The starting design was a 71-residue minibinder that had no well-defined place on its target, the DnaA regulatory inactivator Hda from Betaproteobacteria. Nothing here was measured: every structure and every effect on binding was predicted by a model.

Target sequence: MKQIPLAIGPEPAPRFDNFLPGANAAALQHLRALVLPAAPVYLWGPAGSGKTHLLRALAARIQDEGQGVAWFDAADALPWTLPPGAALACIDRCERLDTDAQHAAFSLFVEAASQGVQMAAAGTLPPVDLPLRDDLRTRLAWGHVFALQPLADPETRAVLRREADRRGILLSDEVMNHLLTRFERDLSHLMRLLDRLDRFALANARPVTVPLLRQMLQEEGAGTSDTAAVATEPPAAQPAHAR

Starting binder sequence: SDELRRAQKAFFQEVFAHVGDPNVAFEALDRFNRESAGMPAEERIAALDRLLEREIEEWDRTHGPRSRRRR

Here is the predicted structure of the unmutated complex.
Amino acid sequence: MKQIPLAIGPEPAPRFDNFLPGANAAALQHLRALVLPAAPVYLWGPAGSGKTHLLRALAARIQDEGQGVAWFDAADALPWTLPPGAALACIDRCERLDTDAQHAAFSLFVEAASQGVQMAAAGTLPPVDLPLRDDLRTRLAWGHVFALQPLADPETRAVLRREADRRGILLSDEVMNHLLTRFERDLSHLMRLLDRLDRFALANARPVTVPLLRQMLQEEGAGTSDTAAVATEPPAAQPAHAR
Amino acid sequence: SDELRRAQKAFFQEVFAHVGDPNVAFEALDRFNRESAGMPAEERIAALDRLLEREIEEWDRTHGPRSRRRR
Repeated sequence: MKQIPLAIGPEPAPRFDNFLPGANAAALQHLRALVLPAAPVYLWGPAGSGKTHLLRALAARIQDEGQGVAWFDAADALPWTLPPGAALACIDRCERLDTDAQHAAFSLFVEAASQGVQMAAAGTLPPVDLPLRDDLRTRLAWGHVFALQPLADPETRAVLRREADRRGILLSDEVMNHLLTRFERDLSHLMRLLDRLDRFALANARPVTVPLLRQMLQEEGAGTSDTAAVATEPPAAQPAHAR
Repeated sequence: SDELRRAQKAFFQEVFAHVGDPNVAFEALDRFNRESAGMPAEERIAALDRLLEREIEEWDRTHGPRSRRRR
């Protein structure tokens, strides 16, 4: 049988149904039940804790309901403009806002309040510790603030085992340990690797093993396995349609 | 739920326009959403209309009619 190269497609869109709650059930429940407009929400925690996943999941829910979402990131060019008819405005990576972006973020909070637009934001630090102007910190702290925790290692291992079983993948302890020791312990990243590995194993008519994983990474991109292990990139969000 | 969203936005805008402080509207909605969890959307909308009248009335009782309030 001829080998067929696996196409690397986009990862699944972040949604509430594919968020693993862990210690973060309160944040998940709040966002799932949110009826817009409500008090602002701020999510904080380390990389890989699920901040961007939850914001993207909220955005996806609102978009499925036919409403507009505006997405802002610290790296986005100014000016920040709230589109007409937006129901939700999100600000990601609040700890990275420079002086001009802090002014834009504060103005966005004021404009959103005047128009009844929901605010949701994320950062790595609690509001009191953010390196931001006082009035913006006050806005971020005023509503509902959730501290997010990454999954503990036993939870991550259990989830990987369960997902492998669901997909019919015979995932040995050797492969499991390799995934958990060589790659960022970001669950979304690990799920993407599992999907790619399953497709590669099928295409090659071979069982899932560490040598197969190495072959997959070598064929799909030289050196990327070591780079992926040291990268702390959060789960990729689907392209936002809002500015 | 689209009808509920519009009703909540209208509630927010009416209270904000009357009071001039969005936090009053947000606090009222937050309390309302906690108390009305589990109601069908139509019942929540009707309850929200009654809440609007009550919020405006209570504000006027403690702060005076809107015509005397500075914006």

All mutations were in the binder. Each mutant was made from, and compared with, the incumbent, meaning the best design up to that point.

## Mutant 1: D30Y

D30Y replaced an aspartate in helix 2, which had no assignable target partners, with a large aromatic residue. The result was a predicted loss. The binder still lacked a settled position, so no contact could explain the change.

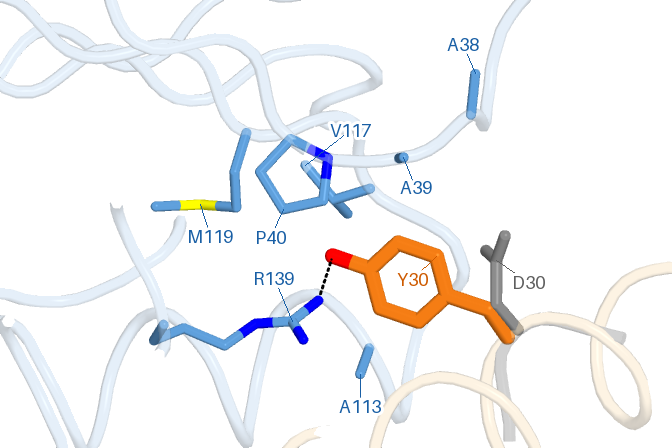
D30Y near target A38, A39, P40 and R139, with the old binder laid onto the new pose, the old side chain gray, the new one orange and target residues blue. In every panel, a dashed line is a polar contact in that particular model; the text goes by what most predictions agree on, which may be fewer bonds.

## Mutant 2: A28L and D30M

A28L and D30M added hydrophobic bulk at two helix 2 positions whose contacts were undefined. This mutant was expected to be a weaker binder. Its placement also remained uncertain, and neither mutation could be blamed individually.

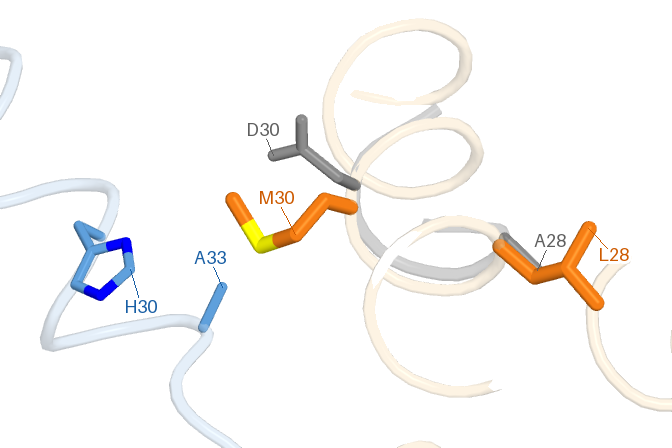
A28L and D30M with target H30 and A33, the old binder laid onto the new pose.

## Mutant 3: N23F

N23F exchanged a polar amide in helix 2, again without known partners, for a phenyl ring. Predicted binding was essentially unchanged, and the starting design stayed the incumbent. The added ring did not give the binder a defined site.

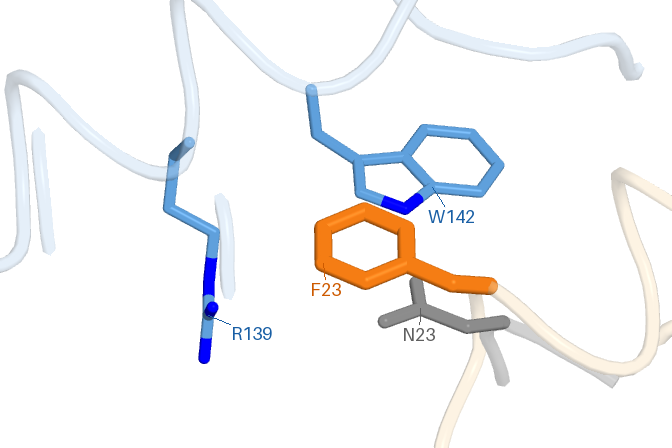
N23F with target R139 and W142.

## Mutant 4: Q8N

Q8N shortened a helix 1 glutamine, which had no reliable contacts, by one methylene group. A large predicted gain followed, and this mutant became the incumbent.

The binder now had a defined position. Its N8 lay against target V35 and hydrogen-bonded to the backbone of target V35 and P37. A hydrophobic loop still offers polar groups along its main chain, and the shorter amide probably met them at a better distance, with less flexibility to give up.

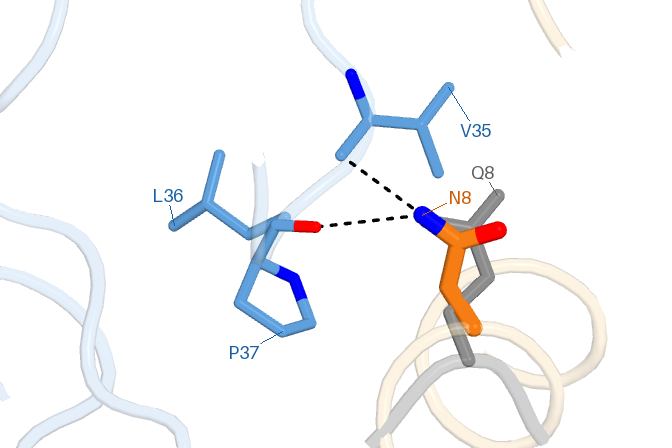
Q8N with target V35, L36 and P37.

## Mutant 5: D30S

In the new incumbent, binder D30 rested against H144, on a target strand, and hydrogen-bonded to it. D30S made this side chain smaller and neutral, and brought a predicted loss. The serine only grazed target A39 and H144, so the missing hydrogen bond was a likely cause in this background.

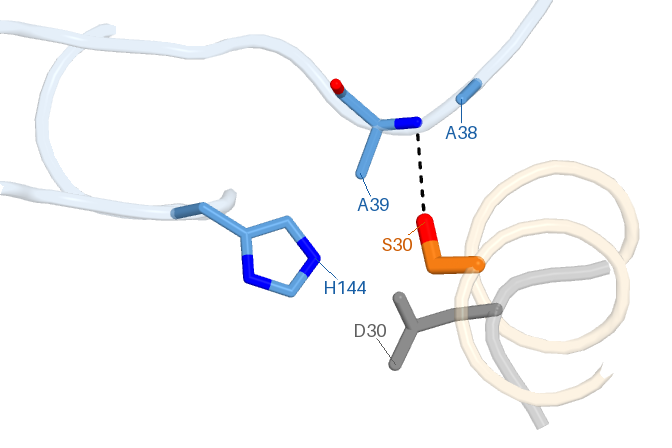
D30S with target A38, A39 and H144.

## Mutant 6: R5N

R5N replaced a helix 1 arginine that lay along target Q67 and hydrogen-bonded to it. The prediction hardly moved, and the mutation was not kept.

The asparagine formed hydrogen bonds to target E65, Q67 and the L36 backbone. Binder N8 also gained contact with target P37, and binder N33 with target V35. A longer list of contacts thus did not guarantee stronger predicted binding.

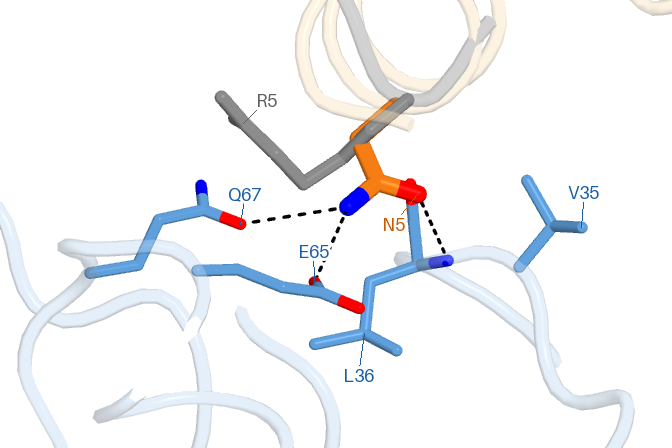
R5N with target V35, L36, E65 and Q67.

## Mutant 7: F12P

F12P put proline into helix 1 in place of a ring that covered target P37, A113 and G116. The mutant was expected to be a much weaker binder, and it could no longer be placed reliably. Proline both removed the large hydrophobic surface and lacked the backbone NH that sustains a helix. Either effect could have been responsible.

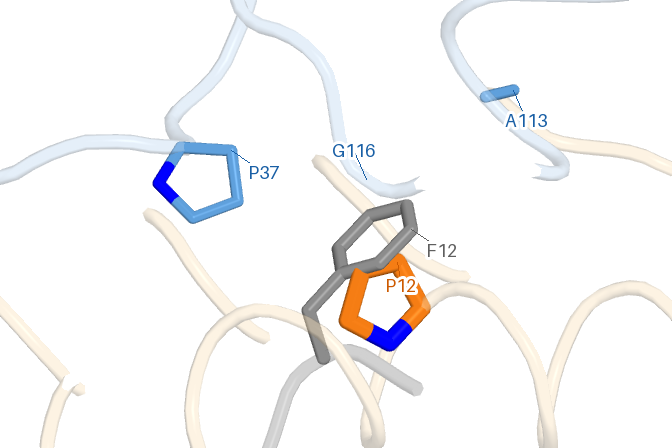
F12P with target P37, A113 and G116.

## Mutant 8: F26Q

Binder F26, in helix 2, sat against target A38, A39 and W142. F26Q substituted a polar amide, and the predicted loss was large. The defined binding position disappeared. Two alanines and a tryptophan make a mostly nonpolar surface, which probably could not repay glutamine for shedding its water.

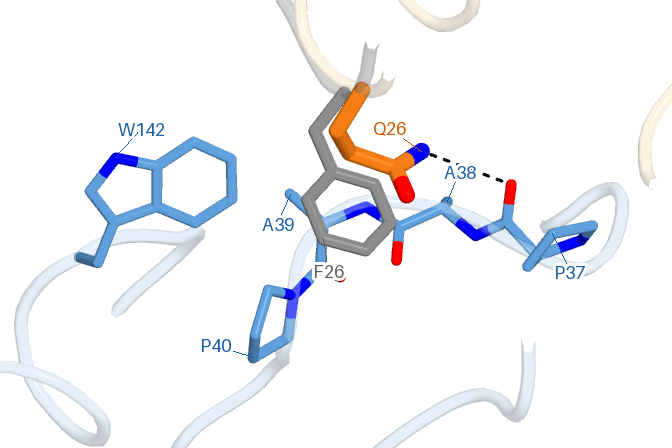
F26Q with target P37, A38, A39, P40 and W142.

## Mutant 9: N8K and K9E

N8K replaced the amide bonded to the backbone of target V35 and P37, while K9E reversed the charge of its helix 1 neighbour, which touched target P37. Together they caused a large predicted loss and left the binder's placement unresolved. Lysine, like the original glutamine, may have been too long for position 8, but the charge reversal could have mattered as much.

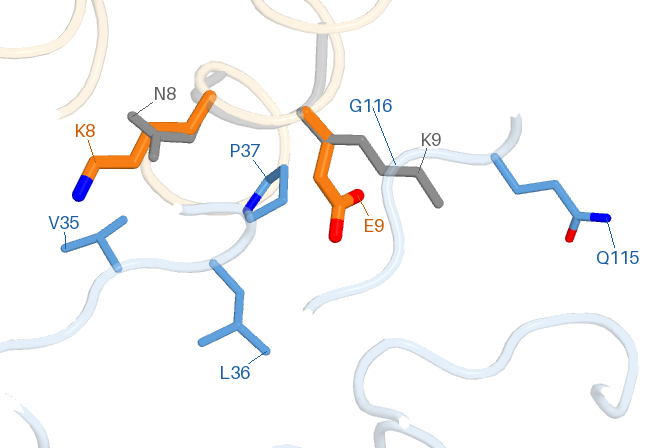
N8K and K9E with target V35, L36, P37, Q115 and G116, the mutant laid onto the earlier design's pose.

## Mutant 10: D2N and F26K

D2N neutralized a helix 1 residue with no lasting target contact, and F26K put a charge where the ring had met target A38, A39 and W142. A much weaker binder was expected, and no dependable arrangement of the complex emerged. The resemblance to F26Q suggested that losing the hydrophobic residue was the main cause, although D2N was never tested alone.

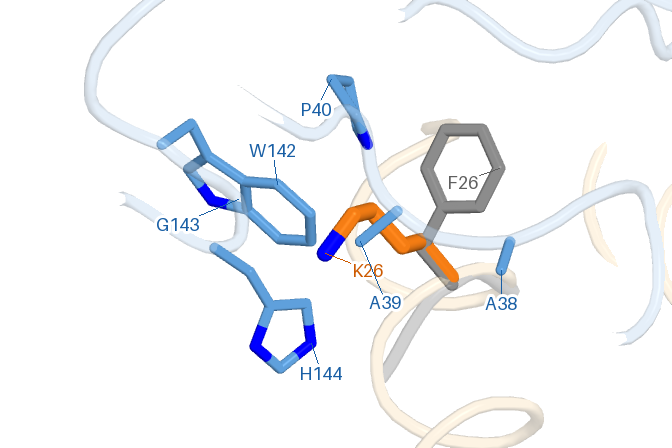
F26K with target A38, A39, P40, W142, G143 and H144, the mutant laid onto the earlier design's pose.

## Mutant 11: L29M

L29M swapped a branched helix 2 side chain, which only brushed target P37, for a longer and more flexible one. This gave a predicted loss.

Methionine touched target P37 just as lightly, but binder N8 lost its packing against target V35 and its hydrogen bonds to the loop backbone. The cost therefore seemed indirect, perhaps arising from a shift in how helix 1 met the target.

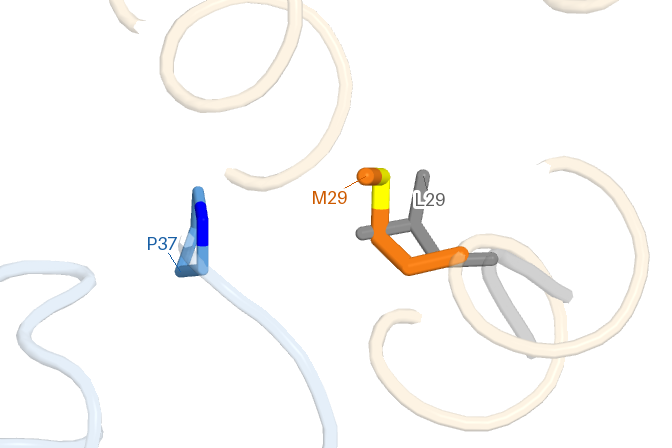
L29M with target P37.

## Mutant 12: E27A and D30S

E27A trimmed a glutamate that leaned on target W142, and D30S replaced the aspartate bonded to target H144. Removing these two helix 2 charges produced a predicted gain, and both mutations joined Q8N in the new incumbent.

Binder A27 still touched target W142, while binder S30 packed against target H144 and hydrogen-bonded to both it and the target A39 backbone. Elsewhere, binder F26 reached target G116, binder L29 settled onto target P37, and binder N33 bonded to the target V35 backbone. Binder N8 lost its bond to the target P37 backbone.

D30S alone had been a predicted loss, so context mattered. The smaller residue at position 27 may have let the helix settle where serine could reach its partners, though E27A was not tested separately.

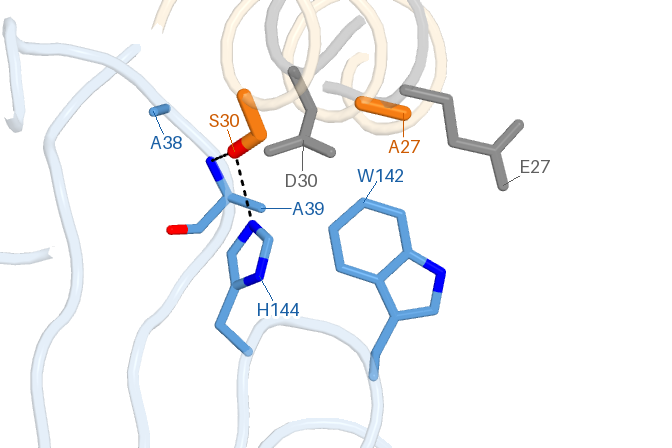
E27A and D30S with target A38, A39, W142 and H144.

## Mutant 13: L4V

L4V shortened the helix 1 leucine that lay against target V35. The mutant was expected to bind more weakly than the incumbent. Valine made only glancing contact with the same residue, probably because it lacked the reach. Its lower preference for helices may have added to the cost.

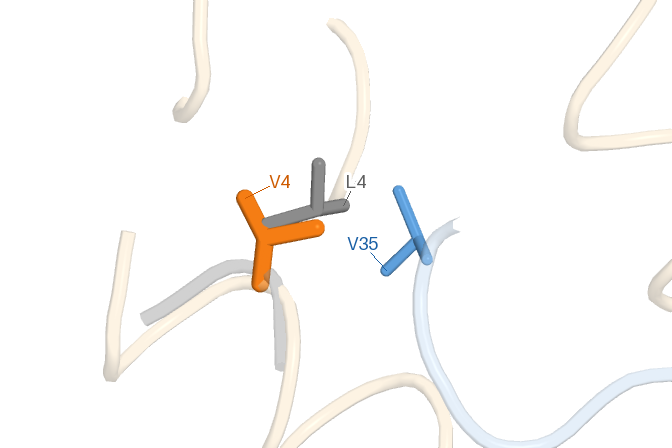
L4V with target V35.

## Mutant 14: R5K and A27I

R5K kept the positive charge of the residue bonded to target Q67, while A27I enlarged the alanine beside target W142. The pair gave a large predicted loss.

The lysine still touched target Q67 but hydrogen-bonded to the target E65 backbone instead, and the isoleucine stayed against target W142. Binder K9 lost contact with target P37, while binder N33 gained packing against target V35. A bulky, beta-branched residue at position 27 might have displaced helix 2, but its effect could not be separated from that of R5K.

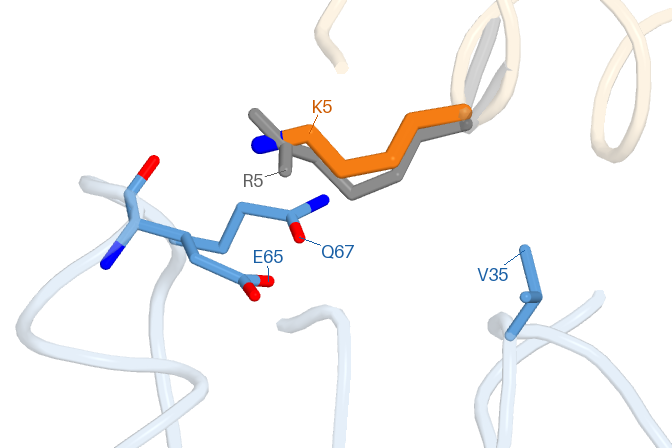
R5K with target V35, E65 and Q67.

## Mutant 15: L4F

L4F placed an aromatic ring where leucine met target V35. The predicted loss was large. The ring kept that contact, and binder N33 also packed there, but binder K9 lost its contact with target P37 and its bond to the target Q115 backbone. Binder F26 parted from target G116.

Taken with L4V, this suggested a narrow size preference: valine fell short, while phenylalanine fitted only by disturbing other parts of the interface.

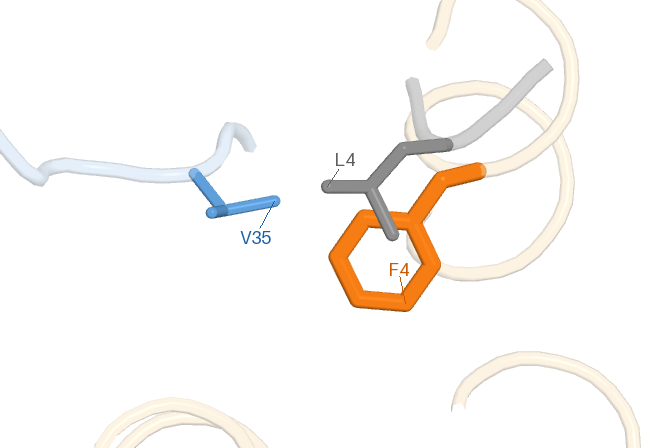
L4F with target V35.

## Mutant 16: F26L

By this stage binder F26 touched target A38, A39, A113, G116 and W142. F26L made the position smaller while keeping it hydrophobic. The mutant was expected to be a stronger binder and became the incumbent.

Leucine nestled against target P37, A38 and A113. Binder F12 gained contact with target Q115, and binder P22 with target S114, while binder K9 and A27 left target P37 and W142, respectively. Unlike glutamine or lysine, leucine suited the nonpolar patch, and its smaller size probably let the binder sit closer to the target helix carrying A113 to Q115.

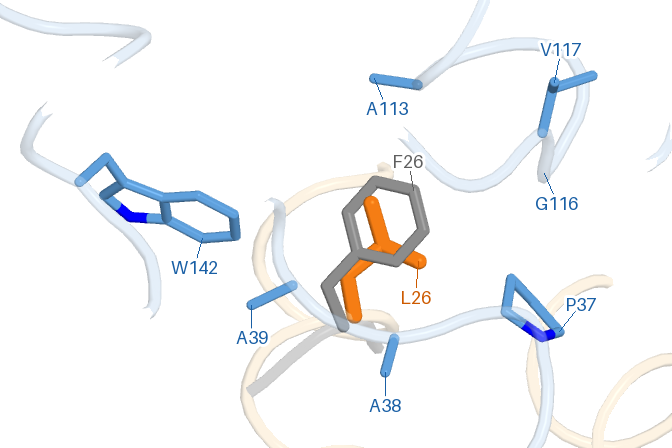
F26L with target P37, A38, A39, A113, G116, V117 and W142.

## Mutant 17: S30D

S30D restored aspartate in place of the serine bonded to target H144 and the target A39 backbone. The reversal led to a predicted loss.

Aspartate still touched both residues and bonded to target H144, but the backbone hydrogen bond was gone. New contacts from binder F12 to target S114 and from binder L26 to target W142 did not compensate. Serine was favored only in backgrounds where it reached the target backbone, which pointed to that bond as its advantage.

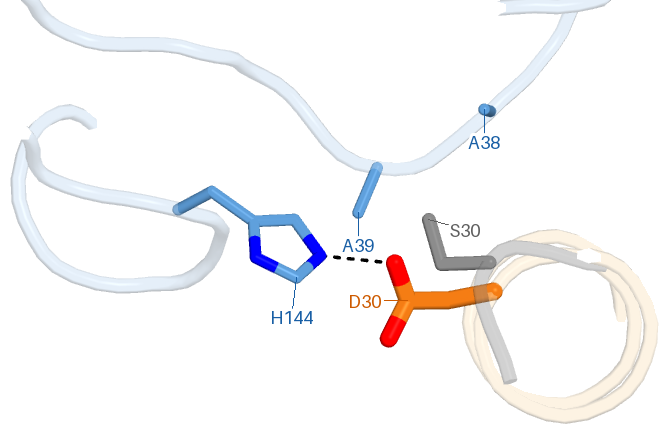
S30D with target A38, A39 and H144.

## The final design

The best design was mutant 16, which carried Q8N, F26L, E27A and D30S. It had a well-defined modelled interface and was expected to be a much stronger binder than the starting design.

Final binder sequence: SDELRRANKAFFQEVFAHVGDPNVALAALSRFNRESAGMPAEERIAALDRLLEREIEEWDRTHGPRSRRRR

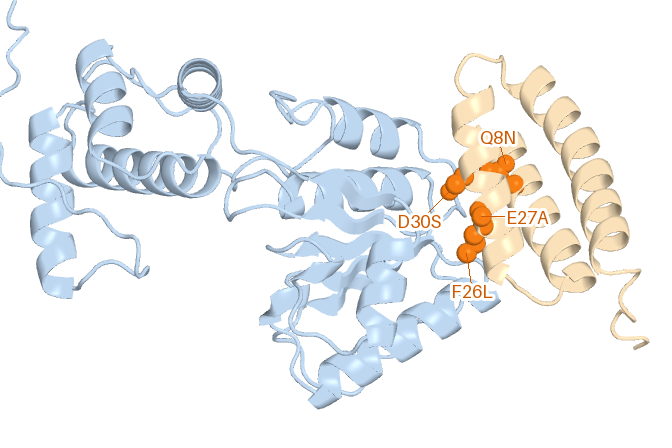
The whole final complex, with the target pale blue, the binder pale orange and the side chains that differ from the start as orange spheres.

## What the predictions favored

The predictions favored two binder helices covering the target's V35 to A39 loop and its A113 to G116 segment. Hydrophobic side chains carried the centre: phenylalanine at binder position 12 and leucines at 26 and 29 all met target P37, while leucine at position 4 covered target V35. Binder F16, P22 and N23 extended the packing toward target S114 and W142, although their contributions in this arrangement were untested.

Around that centre, short polar residues did well. Asparagine was preferred at binder position 8, though in the final complex it packed against target V35 without its earlier hydrogen bonds. Serine at position 30, accompanied by alanine at 27, linked target H144 and the A39 backbone. Binder K9 and N33 bonded to the backbone of target Q115 and V35, respectively, and position 5 accepted arginine or asparagine beside target Q67.

The predictions argued against polar or charged residues at binder position 26, proline at 12, methionine at 29, and valine or phenylalanine at 4. They also disfavored N8K with K9E, and R5K with A27I. Overall, they favored closely sized hydrophobic side chains, bordered by polar groups able to reach the target's backbone, over added bulk.